Researcher: The target is an EGF-like domain-containing protein from Rotaria magnacalcarata: MMNEQSSYISNISVCSSQCLNGGNCTGPDICNCTSSCKGSQCEICAASTDNKALDPNRHHFESYFHANFLNGNGVSNLVAYMNFPKGHHLYGTLIVTLTGGYNWQPTHGILSKRFHVIYHATQGLVAQITEIADSSGLLPSQWKIGDLDGSSLRIPIYHLVATGNILIVKLEATTIHENYPSHDITISDPVVARNT

The starting design is an 85-residue minibinder: MKLKVEVKETEGDALNIAVRADDNYFLFALPDEAYDPDMSEEEKLKKLAKFAIKHIKLLLKGKGYSEEDLERAEKEILKVAEEKL

Here is the predicted structure of the unmutated complex.
Amino acid sequence: MMNEQSSYISNISVCSSQCLNGGNCTGPDICNCTSSCKGSQCEICAASTDNKALDPNRHHFESYFHANFLNGNGVSNLVAYMNFPKGHHLYGTLIVTLTGGYNWQPTHGILSKRFHVIYHATQGLVAQITEIADSSGLLPSQWKIGDLDGSSLRIPIYHLVATGNILIVKLEATTIHENYPSHDITISDPVVARNT
Amino acid sequence: MKLKVEVKETEGDALNIAVRADDNYFLFALPDEAYDPDMSEEEKLKKLAKFAIKHIKLLLKGKGYSEEDLERAEKEILKVAEEKL
Repeated sequence: MMNEQSSYISNISVCSSQCLNGGNCTGPDICNCTSSCKGSQCEICAASTDNKALDPNRHHFESYFHANFLNGNGVSNLVAYMNFPKGHHLYGTLIVTLTGGYNWQPTHGILSKRFHVIYHATQGLVAQITEIADSSGLLPSQWKIGDLDGSSLRIPIYHLVATGNILIVKLEATTIHENYPSHDITISDPVVARNT
Repeated sequence: MKLKVEVKETEGDALNIAVRADDNYFLFALPDEAYDPDMSEEEKLKKLAKFAIKHIKLLLKGKGYSEEDLERAEKEILKVAEEKL
């Protein structure tokens, strides 16, 4: 399809961060935003004036990770970090969910934490955090979802007991801005946590 | 208003400010890019506290808290930040 891609041949550009919400990079760190958005990465958008439903694929993502704590056998207080790409604004709601069931224990249940986040890449983080725990399960006594660290932009996942397990971590997000780069989100290998 | 303020240290020695006001739990932080490279840790914490104070007052006002409560939150953030130094 010959389209807007060919119109940029004469305007070769490099942006250190992706332009958001349908914006196009048109120069060194310069974004050309849609008419409803502004900001250096097109991260600030007005409400839609046509009152149509938004495309959920541009404002929502789910990501699934293995948090591999197999080396945790005999070693308590390991932490793995869910890392968010820095340099991108993140406005919205994040829900992190841990799911157990290992060792023939259906009583693990689910542990979740919800972060209502306004993260401006150069100005800071303001978040409201709510823990959503399955109080009938064992996960809250064995695992902890920490707070979002606004300096490094990561969420710690603690393993509080000395067992070797692989855990499924789900991240669900609804974002104000379009096309958050969810494919760049990672979970680190576990390391010994600081005493906190 | 029930109020608790903490300065929380992250793995990389970065600091966050956490504020609990009744059942509301808020977190404030600055990205590394918001700090000048030559800032002392004291200067960084003061900048973070100023940021947290600005936003907690807006948040609590929006939730209907009194000006006295807003001033309490400001005072407690300043106190906790000074104690961390």

Where does it sit?

Modeller: Its third strand pairs, backbone to backbone, with target L125, A127 and I129. A binder helix covers target V126, and the binder's first two strands and their connecting loop reach target D147, D149 and R194. Every structure and effect here is predicted, and none is measured.

Researcher: What happens to binding if we go with E11K in that binder loop?

Modeller: It is predicted to get much weaker. E11 rests against target Y81 and hydrogen-bonds to it, while its backbone bonds to target R194. With lysine, no reliable pose emerges, perhaps because a positive charge is unwelcome near that arginine.

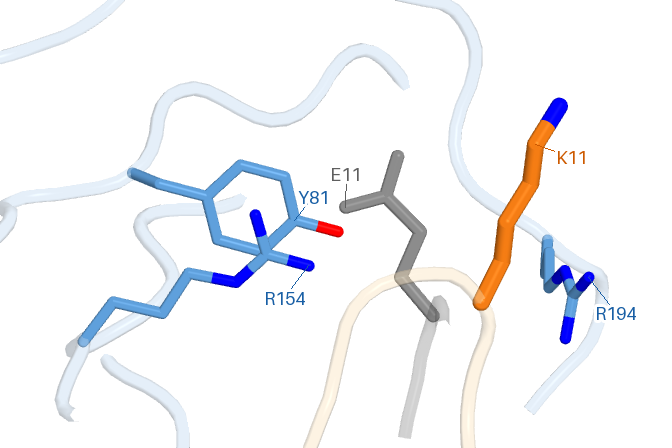
E11K is overlaid on the earlier pose, with the old side chain gray, the new one orange, and target Y81, R154 and R194 blue. Each close-up shows one of several predicted models, with close polar atoms joined by dashes; a bond that most other predictions lack is treated as absent in the text.

Researcher: Does Y25W, on the third strand, cost us any binding?

Modeller: Yes, the predicted loss is large. Y25 pairs with and packs against target I129, and hydrogen-bonds to target D147. Tryptophan leaves the docking uncertain, possibly because it is bulkier and lacks the hydroxyl.

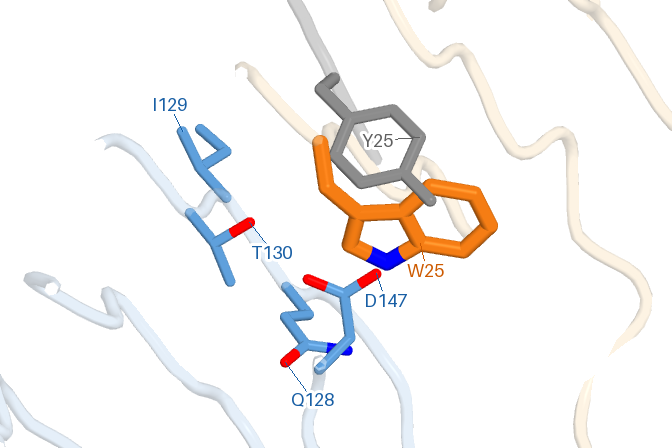
Y25W is shown with target Q128, I129, T130 and D147.

Researcher: If the helix carried K63L, would the binder lose grip?

Modeller: Yes, its modelled grip loosens sharply. K63 only grazes target Q128, yet the leucine candidate has no dependable pose. So slight a contact doesn't explain the result.

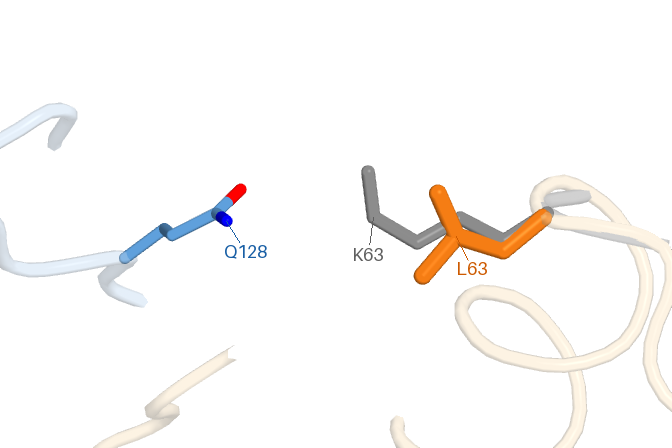
K63L is overlaid on the earlier pose beside target Q128.

Researcher: How would you describe the impact of P31H?

Modeller: Strongly negative, by prediction. This loop proline nestles against target T122, Q123 and G124, and histidine gives no convincing complex. Proline's rigid ring may hold the loop in a shape that fits there.

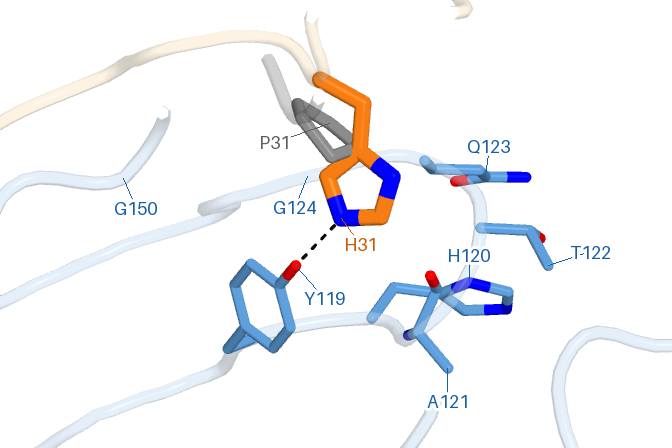
P31H is shown with target Y119 through G124.

Researcher: Is G12D, in the first loop, predicted to be the better binder?

Modeller: Yes, predicted better. Glycine hardly reaches target R154, whereas aspartate forms a salt bridge with it and hydrogen-bonds to target S152. These gains appear to outweigh the nearby like charge of target D149 and the loss of binder E11's hydrogen bond to target Y81. This candidate becomes the working design.

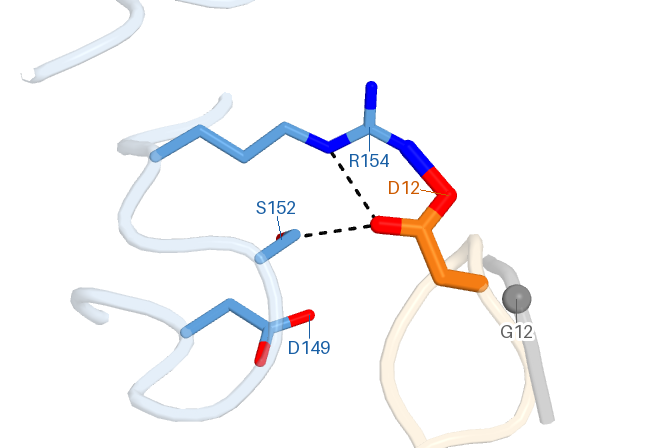
G12D is shown with target D149, S152 and R154.

Researcher: What happens to binding if we add Y25K?

Modeller: It is expected to weaken greatly. Tyrosine's contacts with target I129 and D147 give way to an unresolved pose. Lysine could in principle pair with that aspartate, so charge seems a poor substitute for the ring and hydroxyl.

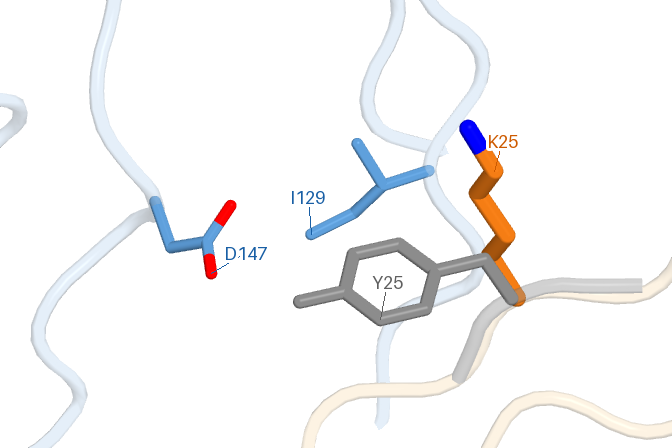
Y25K is overlaid on the earlier pose beside target I129 and D147.

Researcher: Is there a cost to L27N, further along that strand?

Modeller: Yes, a heavy one in predicted binding. L27 pairs with the backbone of target A127 and leans on target I129 and D147. Asparagine yields no trustworthy placement, probably because a small polar side chain cannot supply that packing.

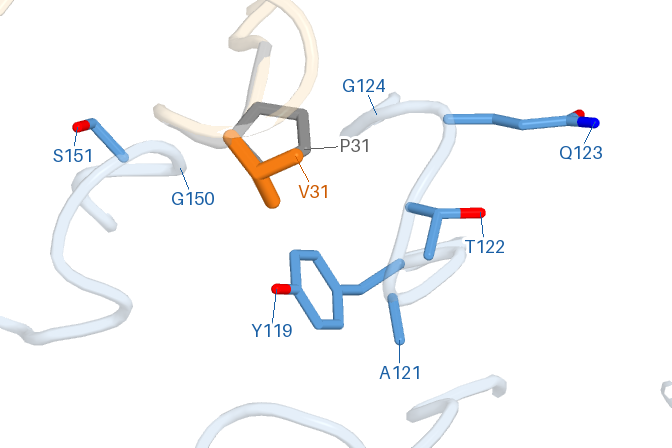
P31V is overlaid on the earlier pose beside target T122, Q123 and G124.

Researcher: Before we leave this working design's L27N, how does the candidate just ahead of it, P31V, compare for grip?

Modeller: The predicted grip of P31V also loosens greatly. Proline's fit against target T122 through G124 is replaced by no clear pose, and valine, though similar in size, may not restrain the loop. Neither P31V nor L27N is carried forward.

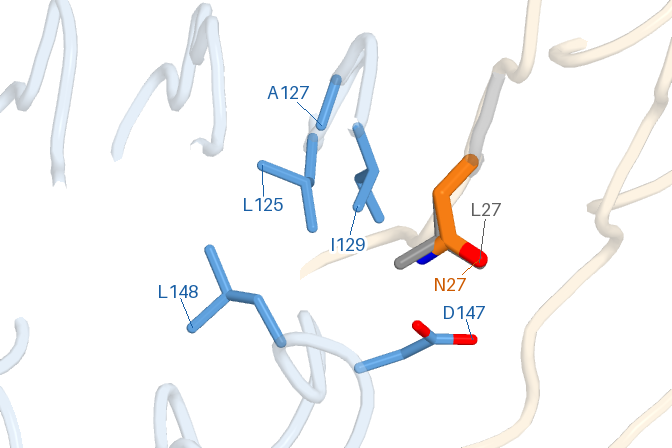
L27N is overlaid on the earlier pose beside target A127, I129 and D147.

Researcher: What impact would you expect from F51K, in the helix?

Modeller: A very negative one, as modelled. F51 covers target G124, L125 and V126, and lysine leaves no credible docking. Burying a charge against that largely nonpolar stretch is probably costly.

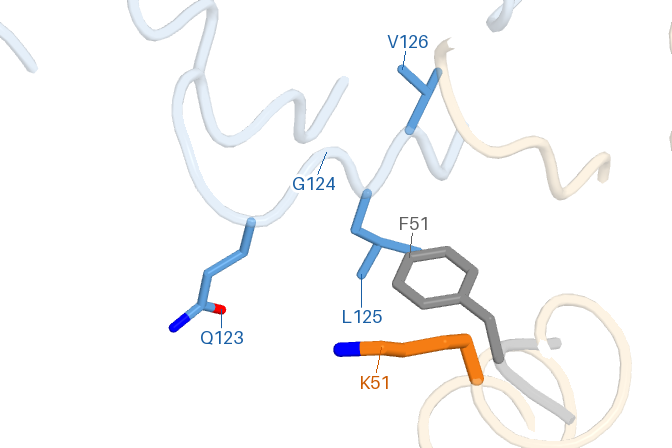
F51K is shown with target Q123 through V126.

Researcher: Is A29G, on the third strand, predicted to bind better?

Modeller: Yes, predicted better. Glycine keeps the backbone hydrogen bond with target L125 but gives up alanine's packing on it, and binder L27 loses its contact with target D147. Meanwhile, binder N16 gains hydrogen bonds to target D149 and the backbone of target G150. Removing the methyl may let the binder settle toward that loop. A29G joins G12D in the working design.

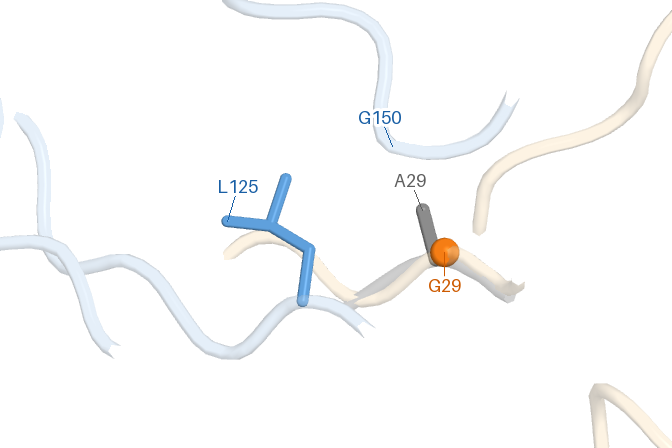
A29G is shown with target L125 and G150.

Researcher: What happens with F26K on the same strand?

Modeller: Computed binding gets far weaker. F26 lies against target Q128, while the lysine candidate cannot be placed with confidence. A flat ring probably offers the glutamine a better packing surface than a flexible charged chain.

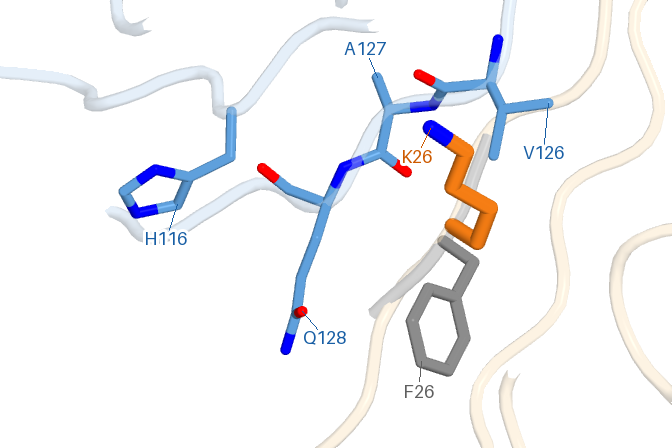
F26K is overlaid on the earlier pose beside target H116, V126, A127 and Q128.

Researcher: Does F51Y cost us anything?

Modeller: Yes, much of the predicted binding. Just one added hydroxyl turns the fit over target G124 through V126 into an uncertain pose. Together with the lysine result, that suggests this spot tolerates polar groups poorly.

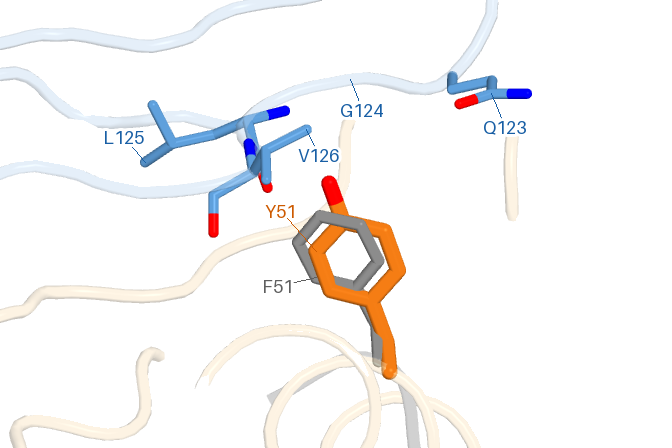
F51Y is shown with target Q123 through V126.

Researcher: With A29G now in place, would Y25K loosen the grip?

Modeller: Yes, the modelled grip again loosens severely. Y25 now packs against target D147 as well as bonding to it, and still holds target I129. Lysine gives no reliable complex, again pointing to a need for tyrosine's shape and hydroxyl.

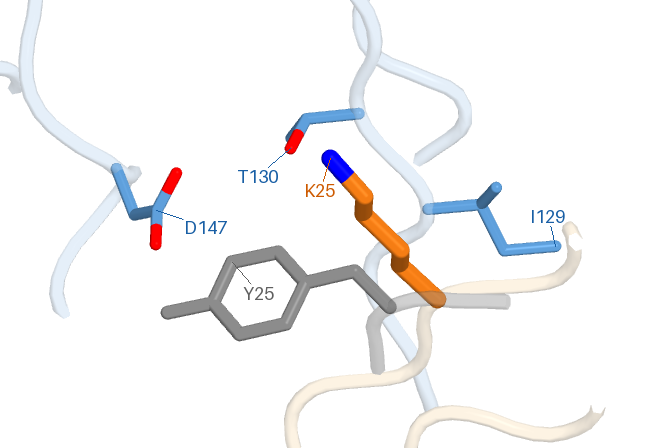
Y25K is shown with target I129, T130 and D147.

Researcher: How would you describe the impact of P31F?

Modeller: Strongly negative, the prediction says. Proline's contacts with target T122 through G124 give way to no settled pose. Histidine, valine and phenylalanine all fare poorly, which suggests proline's geometry is what counts.

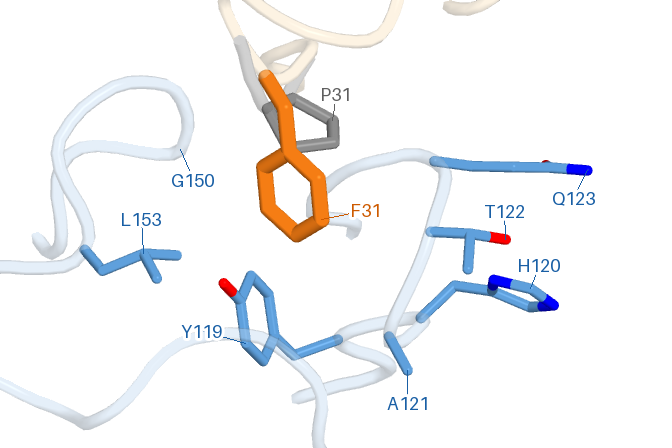
P31F is shown with target Y119 through Q123, G150 and L153.

Researcher: Is N24Y, on the third strand, predicted to be the better binder?

Modeller: No, predicted far worse. N24 hydrogen-bonds to target Q128, and tyrosine leaves the docking in doubt. The large ring probably cannot reproduce the compact amide's bond.

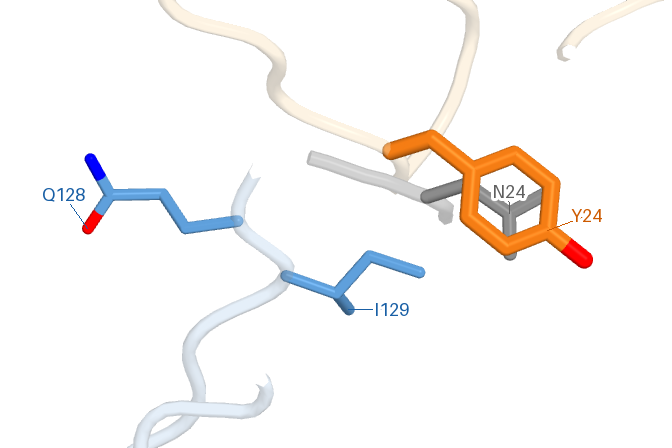
N24Y is shown with target Q128 and I129.

Researcher: What happens to binding if we go with L27Y?

Modeller: It is predicted to improve. Tyrosine keeps leucine's backbone pairing with target A127 and packing on target I129, and also reaches target D147 and L148. Binder P31 gains contact with target A121, and binder E33 with target T122, though binder K8 loses its salt bridge to target D147. Given the asparagine result, this position seems to reward a broad packing surface. The working design takes on L27Y.

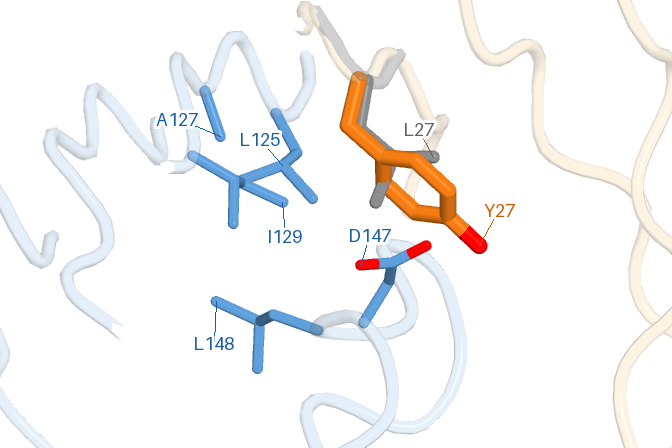
L27Y is shown with target A127, I129, D147 and L148.

Researcher: Does L30K, in the loop after that strand, cost us binding?

Modeller: Yes, predicted binding falls steeply. L30 only brushes target Q123, G124, G150 and S151, yet lysine leaves no dependable pose. Those light contacts don't account for the loss.

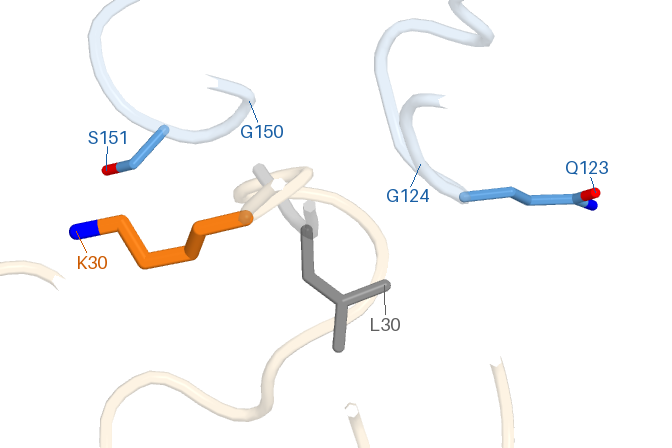
L30K is overlaid on the earlier pose beside target Q123, G124, G150 and S151.

Researcher: Which candidate ranks best overall?

Modeller: The one carrying G12D, L27Y and A29G, which has a confidently modelled interface and is predicted to bind far better than the start: MKLKVEVKETEDDALNIAVRADDNYFYFGLPDEAYDPDMSEEEKLKKLAKFAIKHIKLLLKGKGYSEEDLERAEKEILKVAEEKL

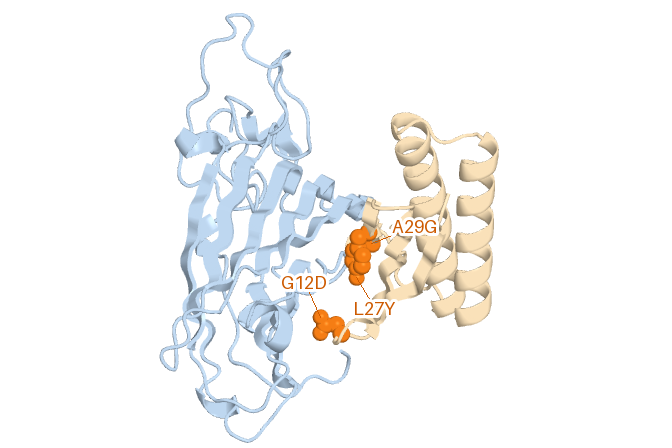
The final complex shows the target in pale blue and the binder in pale orange, with side chains that differ from the start as orange spheres.

Researcher: So what does this target want from a binder?

Modeller: The predictions favor a strand paired along target L125 to I129. On that binder strand, they prefer a compact amide at 24 and phenylalanine at 26 against target Q128, tyrosines at 25 and 27 over target I129 and D147, and glycine at 29. Binder P31 fits the turn around target T122, and binder F51 supplies a nonpolar ring over target G124 to V126. Acidic side chains at binder 11 to 13 meet target R154 and R194.

They disfavor lysine at binder 11, 25, 26, 30 or 51, a bulky ring at 24, tryptophan at 25, a small polar residue at 27, a hydroxyl at 51, and replacing the proline at 31. They also favor keeping binder L30 and K63, even though both make only light contact.